# Editing an antibody against a DUF4222 protein

The target is a DUF4222 domain-containing protein from Enterobacterales, or possibly one domain of it.

Target sequence: MFDMNDYPCPRQSYKDDRGTLVTIISVEERRVVFMRDGYPYPCIRPMYNFLAKFKKIAEEEGQPSR

The binder is an antibody Fv with a heavy chain (HC) and a light chain (LC).

Starting design: VH: QVQLQESGPGLVKPSETLSLTCTVSGGSISSSIYLWGWIRQPPGKGLEWIGSILGIEYTFYNPSLKSRVTISVDTSKNQFSLKMNSMTAADTAVYYCARIEAQEEDDDDDGSQSFFDYWGQGTLVTVSS VL: QSALTQPPSVSGAPGQRVAISCTGSSASSGDSSPVHWYQQLPRTAPKLLIYGNSKRASGVPDRFSGSQSGTSASLVITGLQPEDEADYFCQSYDTSLKADVFGTGTKVTVL

Folding the sequences together gives this model.
Amino acid sequence: MFDMNDYPCPRQSYKDDRGTLVTIISVEERRVVFMRDGYPYPCIRPMYNFLAKFKKIAEEEGQPSR
Amino acid sequence: QVQLQESGPGLVKPSETLSLTCTVSGGSISSSIYLWGWIRQPPGKGLEWIGSILGIEYTFYNPSLKSRVTISVDTSKNQFSLKMNSMTAADTAVYYCARIEAQEEDDDDDGSQSFFDYWGQGTLVTVSS
Amino acid sequence: QSALTQPPSVSGAPGQRVAISCTGSSASSGDSSPVHWYQQLPRTAPKLLIYGNSKRASGVPDRFSGSQSGTSASLVITGLQPEDEADYFCQSYDTSLKADVFGTGTKVTVL
Repeated sequence: MFDMNDYPCPRQSYKDDRGTLVTIISVEERRVVFMRDGYPYPCIRPMYNFLAKFKKIAEEEGQPSR
Repeated sequence: QVQLQESGPGLVKPSETLSLTCTVSGGSISSSIYLWGWIRQPPGKGLEWIGSILGIEYTFYNPSLKSRVTISVDTSKNQFSLKMNSMTAADTAVYYCARIEAQEEDDDDDGSQSFFDYWGQGTLVTVSS
Repeated sequence: QSALTQPPSVSGAPGQRVAISCTGSSASSGDSSPVHWYQQLPRTAPKLLIYGNSKRASGVPDRFSGSQSGTSASLVITGLQPEDEADYFCQSYDTSLKADVFGTGTKVTVL
């Protein structure tokens, strides 16, 4: 289920089901290009697949950090 | 078909800056799924990755060279370039440019399979006093 | 420290099988990036042969195969032919060095 407010955008952070942080680089032709934390090469997934496996990180869940 | 061609001086004096350009033909440099890299090979020796660039702003450098290296893109000329400062005799090598295509990962292959799929012919750079 | 080590040379007669190992922390099957292999004919640029441990690049004959197991990766050439005489390099990303690393290279000689 896609929401225009949830469309991945450059520089947004997501987290996979294992807790690995990723940062969006671009969205091209319904594919998400992103960087995994600690890995210096882009990763690519189809949009539907990316949204099924990654969740957008909410700001400061219950704890102030700055 | 994508082709890459290195150009630049073949001779550089010690302490000066190397400047090489790679011209890409048969494809566009302006894509977020291609990285553009530089690799060097001293005569009779192995290969050393220098660095790569994705788009115009995401650069990745070999930490052993990072303080001396800058890679940039000129999209209007479909070119990317290498600058390497403070050249010494140890930097004498054949310099290659190459393309890296990031592959779609599937559920079994977490992480990108990044490899150098197209290479230029190489250009010899000699550092001589 | 975490260089990829290959034998300096291997040789075989036409039709024989040769294998080239690639050993180092980044080549281990348990915790490293995929291993890729390149052929460098004399006085030419390297050419991709195998990527993702075992996938052949377009146009590469079936006699070239790659694998990764345990502590190393391997490139195997069966049905060795005179045109296979070249240098072969493995490559992977080394997380401790934070760099792409090429192996030390193996010269294949066809007898």

The site spans strand residues including Ile25, Glu28, Arg31, Ile44 and Arg45, a loop from Gly38 to Pro42, and helical Asn49 and Lys53. Binder residues are marked HC or LC and numbered sequentially along each chain; unmarked residues are the target's.

All structures and outcomes here are computed, not measured, so real binding may differ. Each mutant is built on and compared with the reference, the best design so far.

## Mutant 1

If we introduce HC Ser31→Asn in CDR-H1, should we expect the binder to improve?

Result: No, expect no meaningful change. Both small polar residues only graze Glu28, so little seems to be at stake. Contacts appear in CDR-H3, including HC Ala102 against Pro42, without an overall gain. The starting design remains the reference.

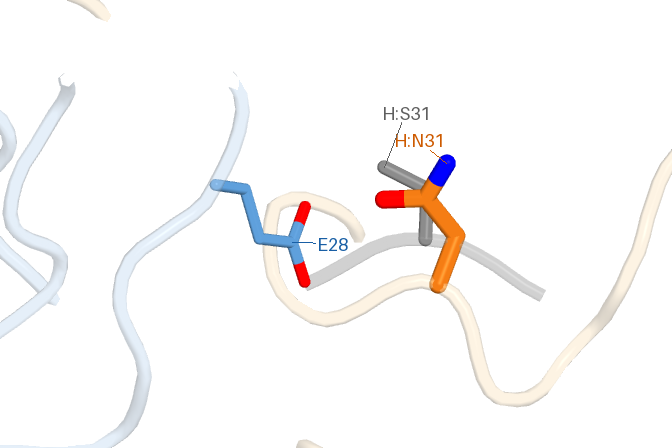
HC Ser31→Asn beside Glu28, with the old side chain gray, the new one orange and target residues blue. Throughout, dashed lines are the polar contacts of just the one model drawn; only those that persist from model to model count as bonds in the text.

## Mutant 2

Does HC Tyr58→Leu in CDR-H2 raise, lower or preserve predicted binding?

Result: It preserves it. Tyrosine rests against Ile25, which the shorter leucine hardly reaches. Elsewhere HC Gln103 engages Arg31 and Ile44, while HC Glu104 leaves Ile44 and Pro46. The ring may contribute little, or these shifts may compensate. The edit is not kept.

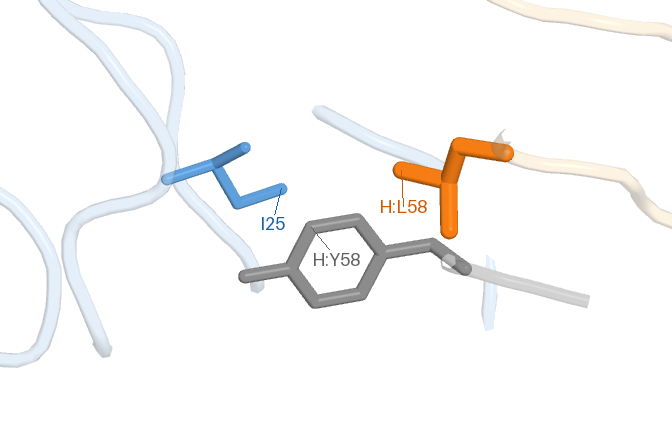
HC Tyr58→Leu beside Ile25.

## Mutant 3

How is the computed favourability of binding affected by HC Glu105→Asp and HC Asp107→Gln in CDR-H3?

Result: It appears unaffected, though the mutant's pose is uncertain. In the reference, HC Glu105 forms salt bridges with Arg36 and Arg45, and HC Asp107 with Arg45 and Lys53. The edits shorten one acid and neutralise the other, but their contacts cannot be read reliably. Neither is kept.

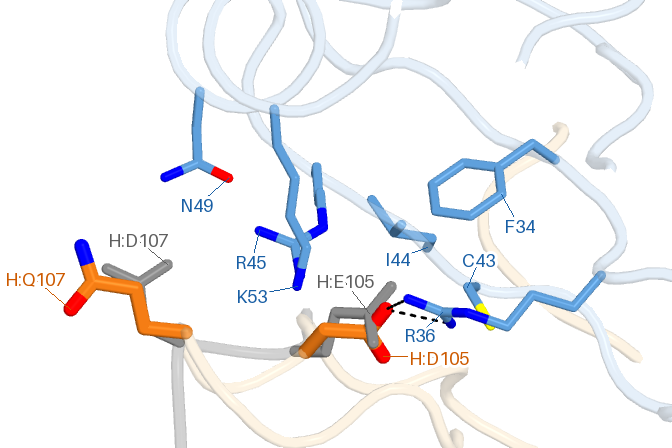
HC Glu105→Asp and HC Asp107→Gln near Arg36, Arg45 and Lys53.

## Mutant 4

Should we expect improvement from HC Ser31→Asn with HC Leu35→Met, both in CDR-H1?

Result: No, predicted binding stays about level. The flexible methionine keeps leucine's packing on Tyr41 and Pro42 and adds Pro40, while asparagine again only brushes Glu28. Other packing grows, but HC Ser32 loses its backbone hydrogen bond to Glu28, possibly offsetting it. The reference stands.

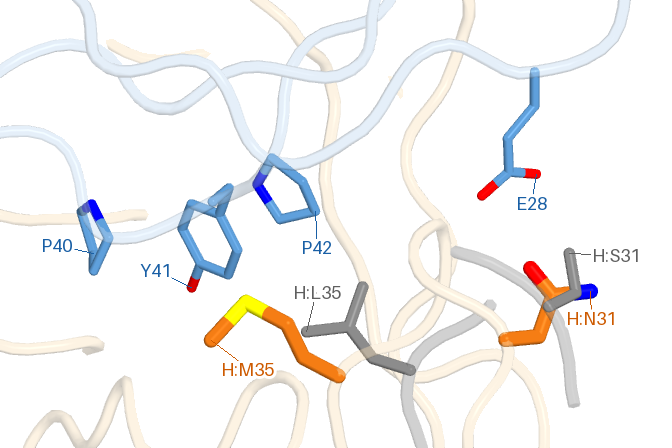
HC Leu35→Met and HC Ser31→Asn with Glu28, Pro40, Tyr41 and Pro42.

## Mutant 5

Do HC Ile33→Val, HC Glu105→Asp and LC Ser33→Arg raise, lower or preserve predicted binding?

Result: They seem to preserve it, but this complex cannot be modelled with confidence. In the reference, HC Ile33 in CDR-H1 skims Glu28, Arg31, Val33 and Ile44, HC Glu105 pairs with Arg36 and Arg45, and LC Ser33 in CDR-L1 has no stable contact. What their replacements do is unclear, and none is kept.

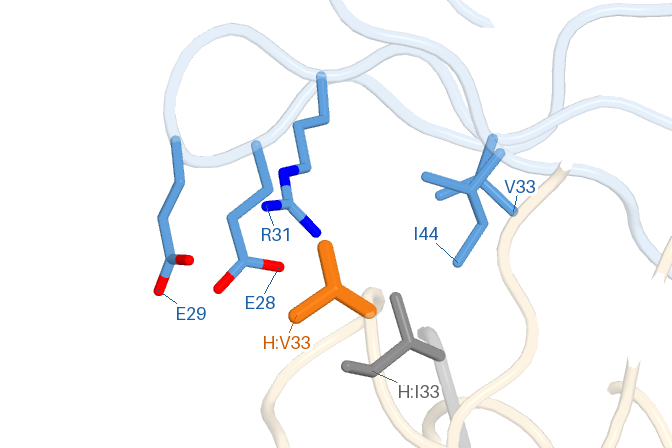
HC Ile33→Val near Glu28, Arg31, Val33 and Ile44.

## Mutant 6

How does computed binding respond to HC Ser32→Gly in CDR-H1 with HC Ser114→Arg in CDR-H3?

Result: It is essentially unaffected. Glycine lacks the hydroxyl that hydrogen-bonds to Ser26 and Glu28, but bonds to both through its backbone, which may suffice. Arginine lies against Tyr41 as serine does, while LC contacts with Pro40 and Tyr41 are lost. Both edits are dropped.

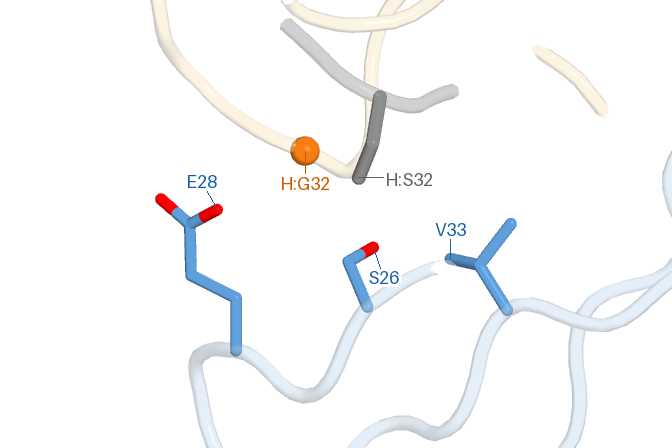
HC Ser32→Gly near Ser26 and Glu28.

## Mutant 7

If we introduce HC Ser112→Leu in CDR-H3, should we expect a better binder?

Result: No, expect much the same. Serine hydrogen-bonds to the Pro42 backbone and touches Cys43. Leucine has no hydroxyl and packs against Tyr39 instead, plausibly an even trade, although HC Glu104 also leaves Ile44 and Pro46. Serine stays.

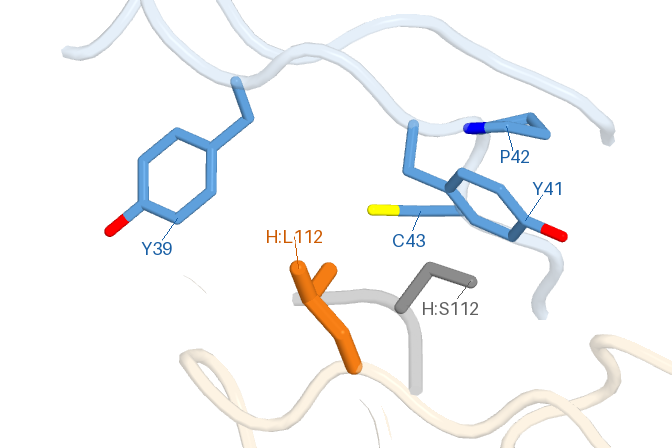
HC Ser112→Leu among Tyr39, Pro42 and Cys43.

## Mutant 8

Do HC Asp107→Gly, HC Ser114→Gly and LC Asp100→Glu raise, lower or preserve predicted binding?

Result: They preserve it. HC Gly107 gives up the salt bridges to Arg45 and Lys53, and HC Gly114 scarcely meets Tyr41. In CDR-L3, LC Glu100 packs on Tyr41 where aspartate makes a hydrogen bond. Tolerating these losses suggests that those salt bridges are dispensable. The reference is unchanged.

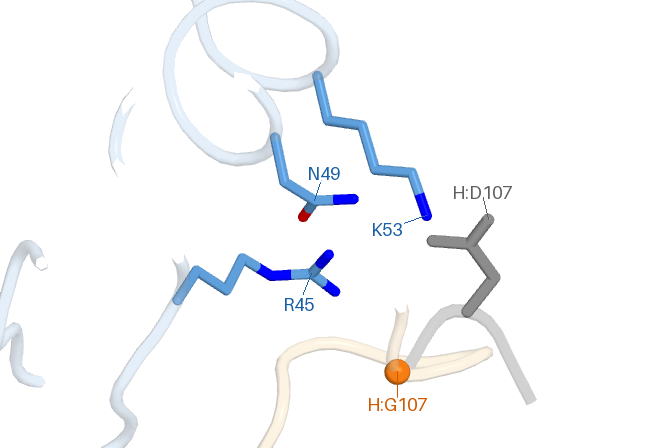
HC Asp107→Gly near Arg45 and Lys53.

## Mutant 9

How is the computed favourability of binding affected by HC Glu105→Thr and HC Ser114→Ala?

Result: It barely moves. Neutral threonine loses the salt bridges to Arg36 and Arg45 but keeps the backbone-to-backbone hydrogen bond with Ile44, and alanine still touches Tyr41. Salt bridges often yield little net energy because charged groups must shed water to pair, which may apply here. Neither edit is kept.

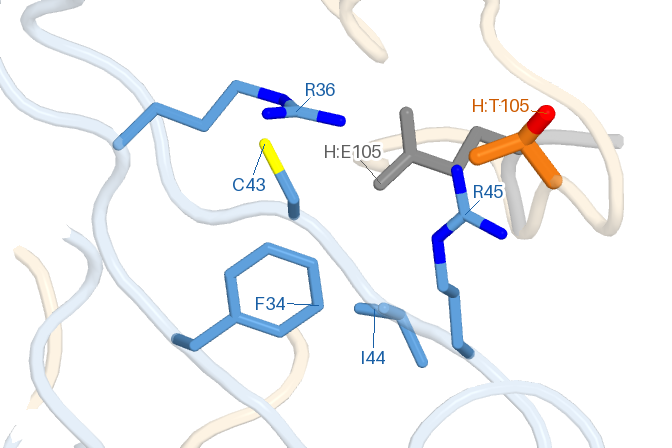
HC Glu105→Thr near Arg36, Ile44 and Arg45.

## Mutant 10

Should we expect HC Ala102→Ile in CDR-H3 to improve the binder?

Result: Yes, a large improvement is expected. Alanine packs only on Ile44, whereas isoleucine covers Pro42 as well. Its branched side chain probably buries this hydrophobic patch more fully than a methyl group can, since alanine reaches Pro42 in mutant 1 without benefit. HC Asp107 also gains a hydrogen bond to Asn49, and HC Asp110 a salt bridge to Arg36. This mutant becomes the reference.

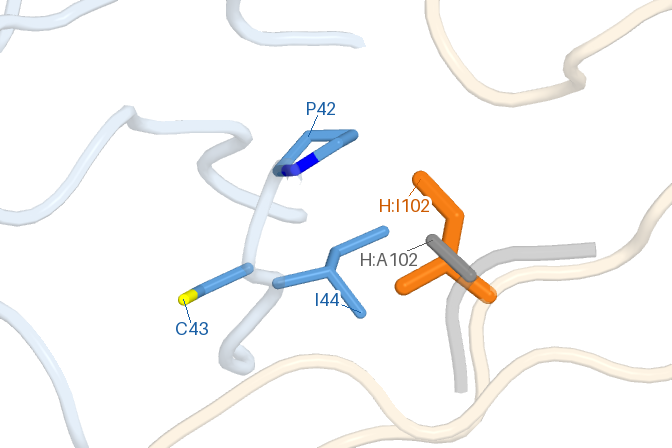
HC Ala102→Ile beside Pro42, Cys43 and Ile44.

## Mutant 11

Does HC Ser32→Asp raise, lower or preserve predicted binding?

Result: It lowers it. Serine bonds to Ser26 and Glu28 through both backbone and side chain, while aspartate merely rests against Ser26. Because glycine is tolerated in mutant 6, the likely problem is a negative charge near Glu28, along with the lost backbone bonds. The edit is discarded.

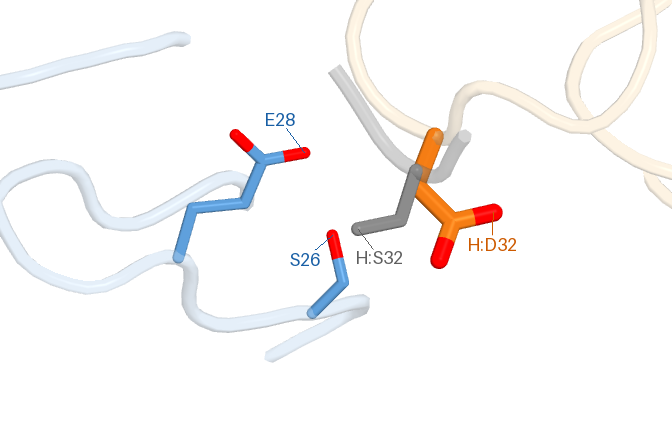
HC Ser32→Asp beside Ser26 and Glu28.

## Mutant 12

How does computed binding respond to HC Ile33→Leu, HC Ser114→Leu and LC Ala99→Arg?

Result: It becomes far more favourable. HC Ile33 packs on Glu28 and Ile44 in the reference; leucine shifts to Glu28, Glu29 and Arg31, whose long side chains offer nonpolar stretches. HC Leu114 gives Tyr41 a larger hydrophobic partner than serine. LC Arg99 in CDR-L3 just brushes Tyr41, where alanine has no stable contact.

HC Ile102 also adds Cys43, while HC Asp107 loses its Arg45 salt bridge. Better packing is a plausible cause, but no single edit can be credited. All three enter the reference.

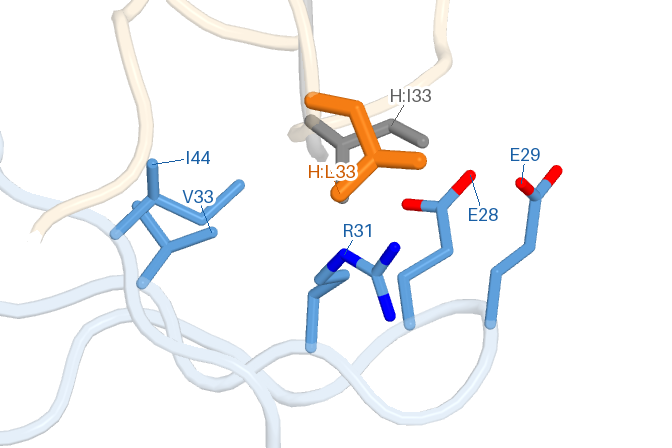
HC Ile33→Leu among Glu28, Glu29, Arg31 and Ile44.

## Mutant 13

If we introduce HC Glu104→Tyr, HC Gly111→Val and LC Asp100→Gln, should we expect improvement?

Result: No, expect no meaningful change. In CDR-H3, tyrosine gives up the Arg31 salt bridge, lies along Ile44 to Pro46 and hydrogen-bonds to Asn49. Valine reaches Tyr39 from a position with no stable contact. Glutamine keeps the backbone bond to Tyr41 and adds packing. However, HC Glu105 loses its hold on Arg36, Ile44 and Arg45, so gains and losses may cancel. The reference stands.

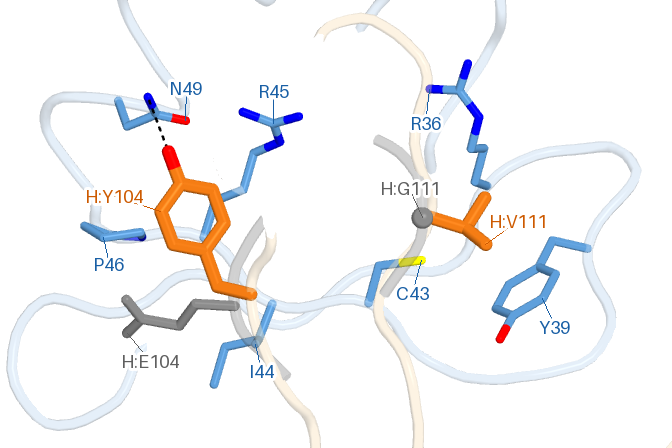
HC Glu104→Tyr and HC Gly111→Val near Tyr39, Ile44, Arg45, Pro46 and Asn49.

## Mutant 14

Do HC Glu101→Tyr and LC Asp100→Gln raise, lower or preserve predicted binding?

Result: They raise it. Glutamine again adds packing on Tyr41 while keeping the backbone bond. Neither residue at HC 101 contacts the target steadily, so contacts do not explain its role; it might shape CDR-H3. Glutamine also appears in mutant 13 without a net gain, so the credit stays with the pair. Both join the reference.

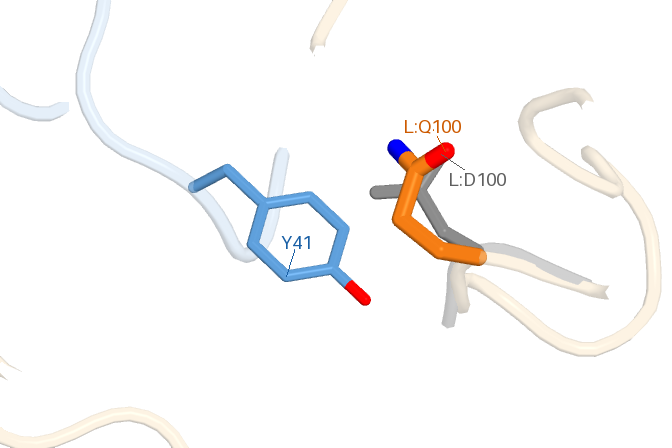
LC Asp100→Gln beside Tyr41.

## Mutant 15

How is the computed favourability of binding affected by HC Phe60→Tyr in CDR-H2?

Result: It is about the same. Either ring packs against Met35, Pro40, Tyr41 and Pro42, and the added hydroxyl finds no hydrogen-bond partner on the target. Relief of a like-charge approach between HC Asp110 and Asp16 brings no net gain. Phenylalanine stays.

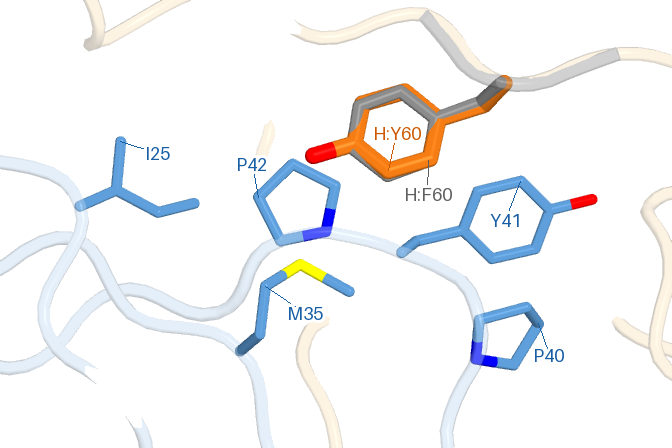
HC Phe60→Tyr against Met35, Pro40, Tyr41 and Pro42.

## The final design

Mutant 14 is the best overall, with a confidently modelled interface and far better predicted binding than the start. It carries HC Ile33→Leu, HC Glu101→Tyr, HC Ala102→Ile, HC Ser114→Leu, LC Ala99→Arg and LC Asp100→Gln.

Final sequence: VH: QVQLQESGPGLVKPSETLSLTCTVSGGSISSSLYLWGWIRQPPGKGLEWIGSILGIEYTFYNPSLKSRVTISVDTSKNQFSLKMNSMTAADTAVYYCARIYIQEEDDDDDGSQLFFDYWGQGTLVTVSS VL: QSALTQPPSVSGAPGQRVAISCTGSSASSGDSSPVHWYQQLPRTAPKLLIYGNSKRASGVPDRFSGSQSGTSASLVITGLQPEDEADYFCQSYDTSLKRQVFGTGTKVTVL

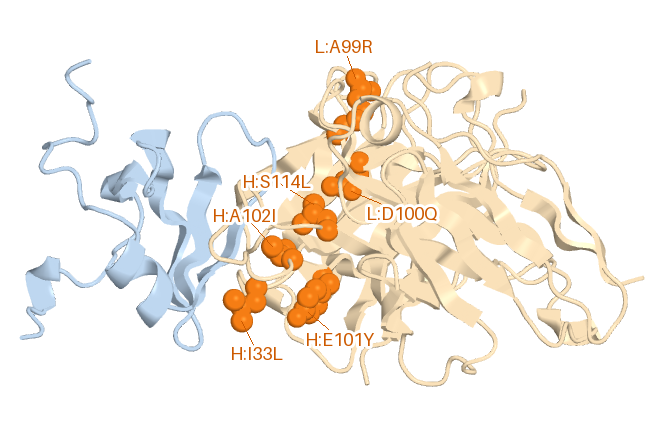
The final complex, with the target pale blue, the binder pale orange and side chains that differ from the start as orange spheres.

## What this target wants

The predictions favour hydrophobic coverage from Pro40 to Ile44. The clearest case is isoleucine at HC 102, across Pro42 and Ile44. Either phenylalanine or tyrosine suits HC 60, and HC Leu114, LC Tyr93 and LC Gln100 surround Tyr41. Leucine at HC 33 and 114 with LC Arg99 is favoured as a set, as is HC Tyr101 with LC Gln100.

Acids at HC 104, 105 and 107 complement Arg31, Arg36, Arg45 and Lys53, though each can be replaced in combination with other edits at little predicted cost. Both uncertain poses include HC Glu105→Asp, which warrants caution.

At HC 32, the predictions favour a small, uncharged residue that keeps backbone hydrogen bonding to the Ser26 and Glu28 strand. Avoid aspartate there, and do not assume that an added contact alone will improve predicted binding.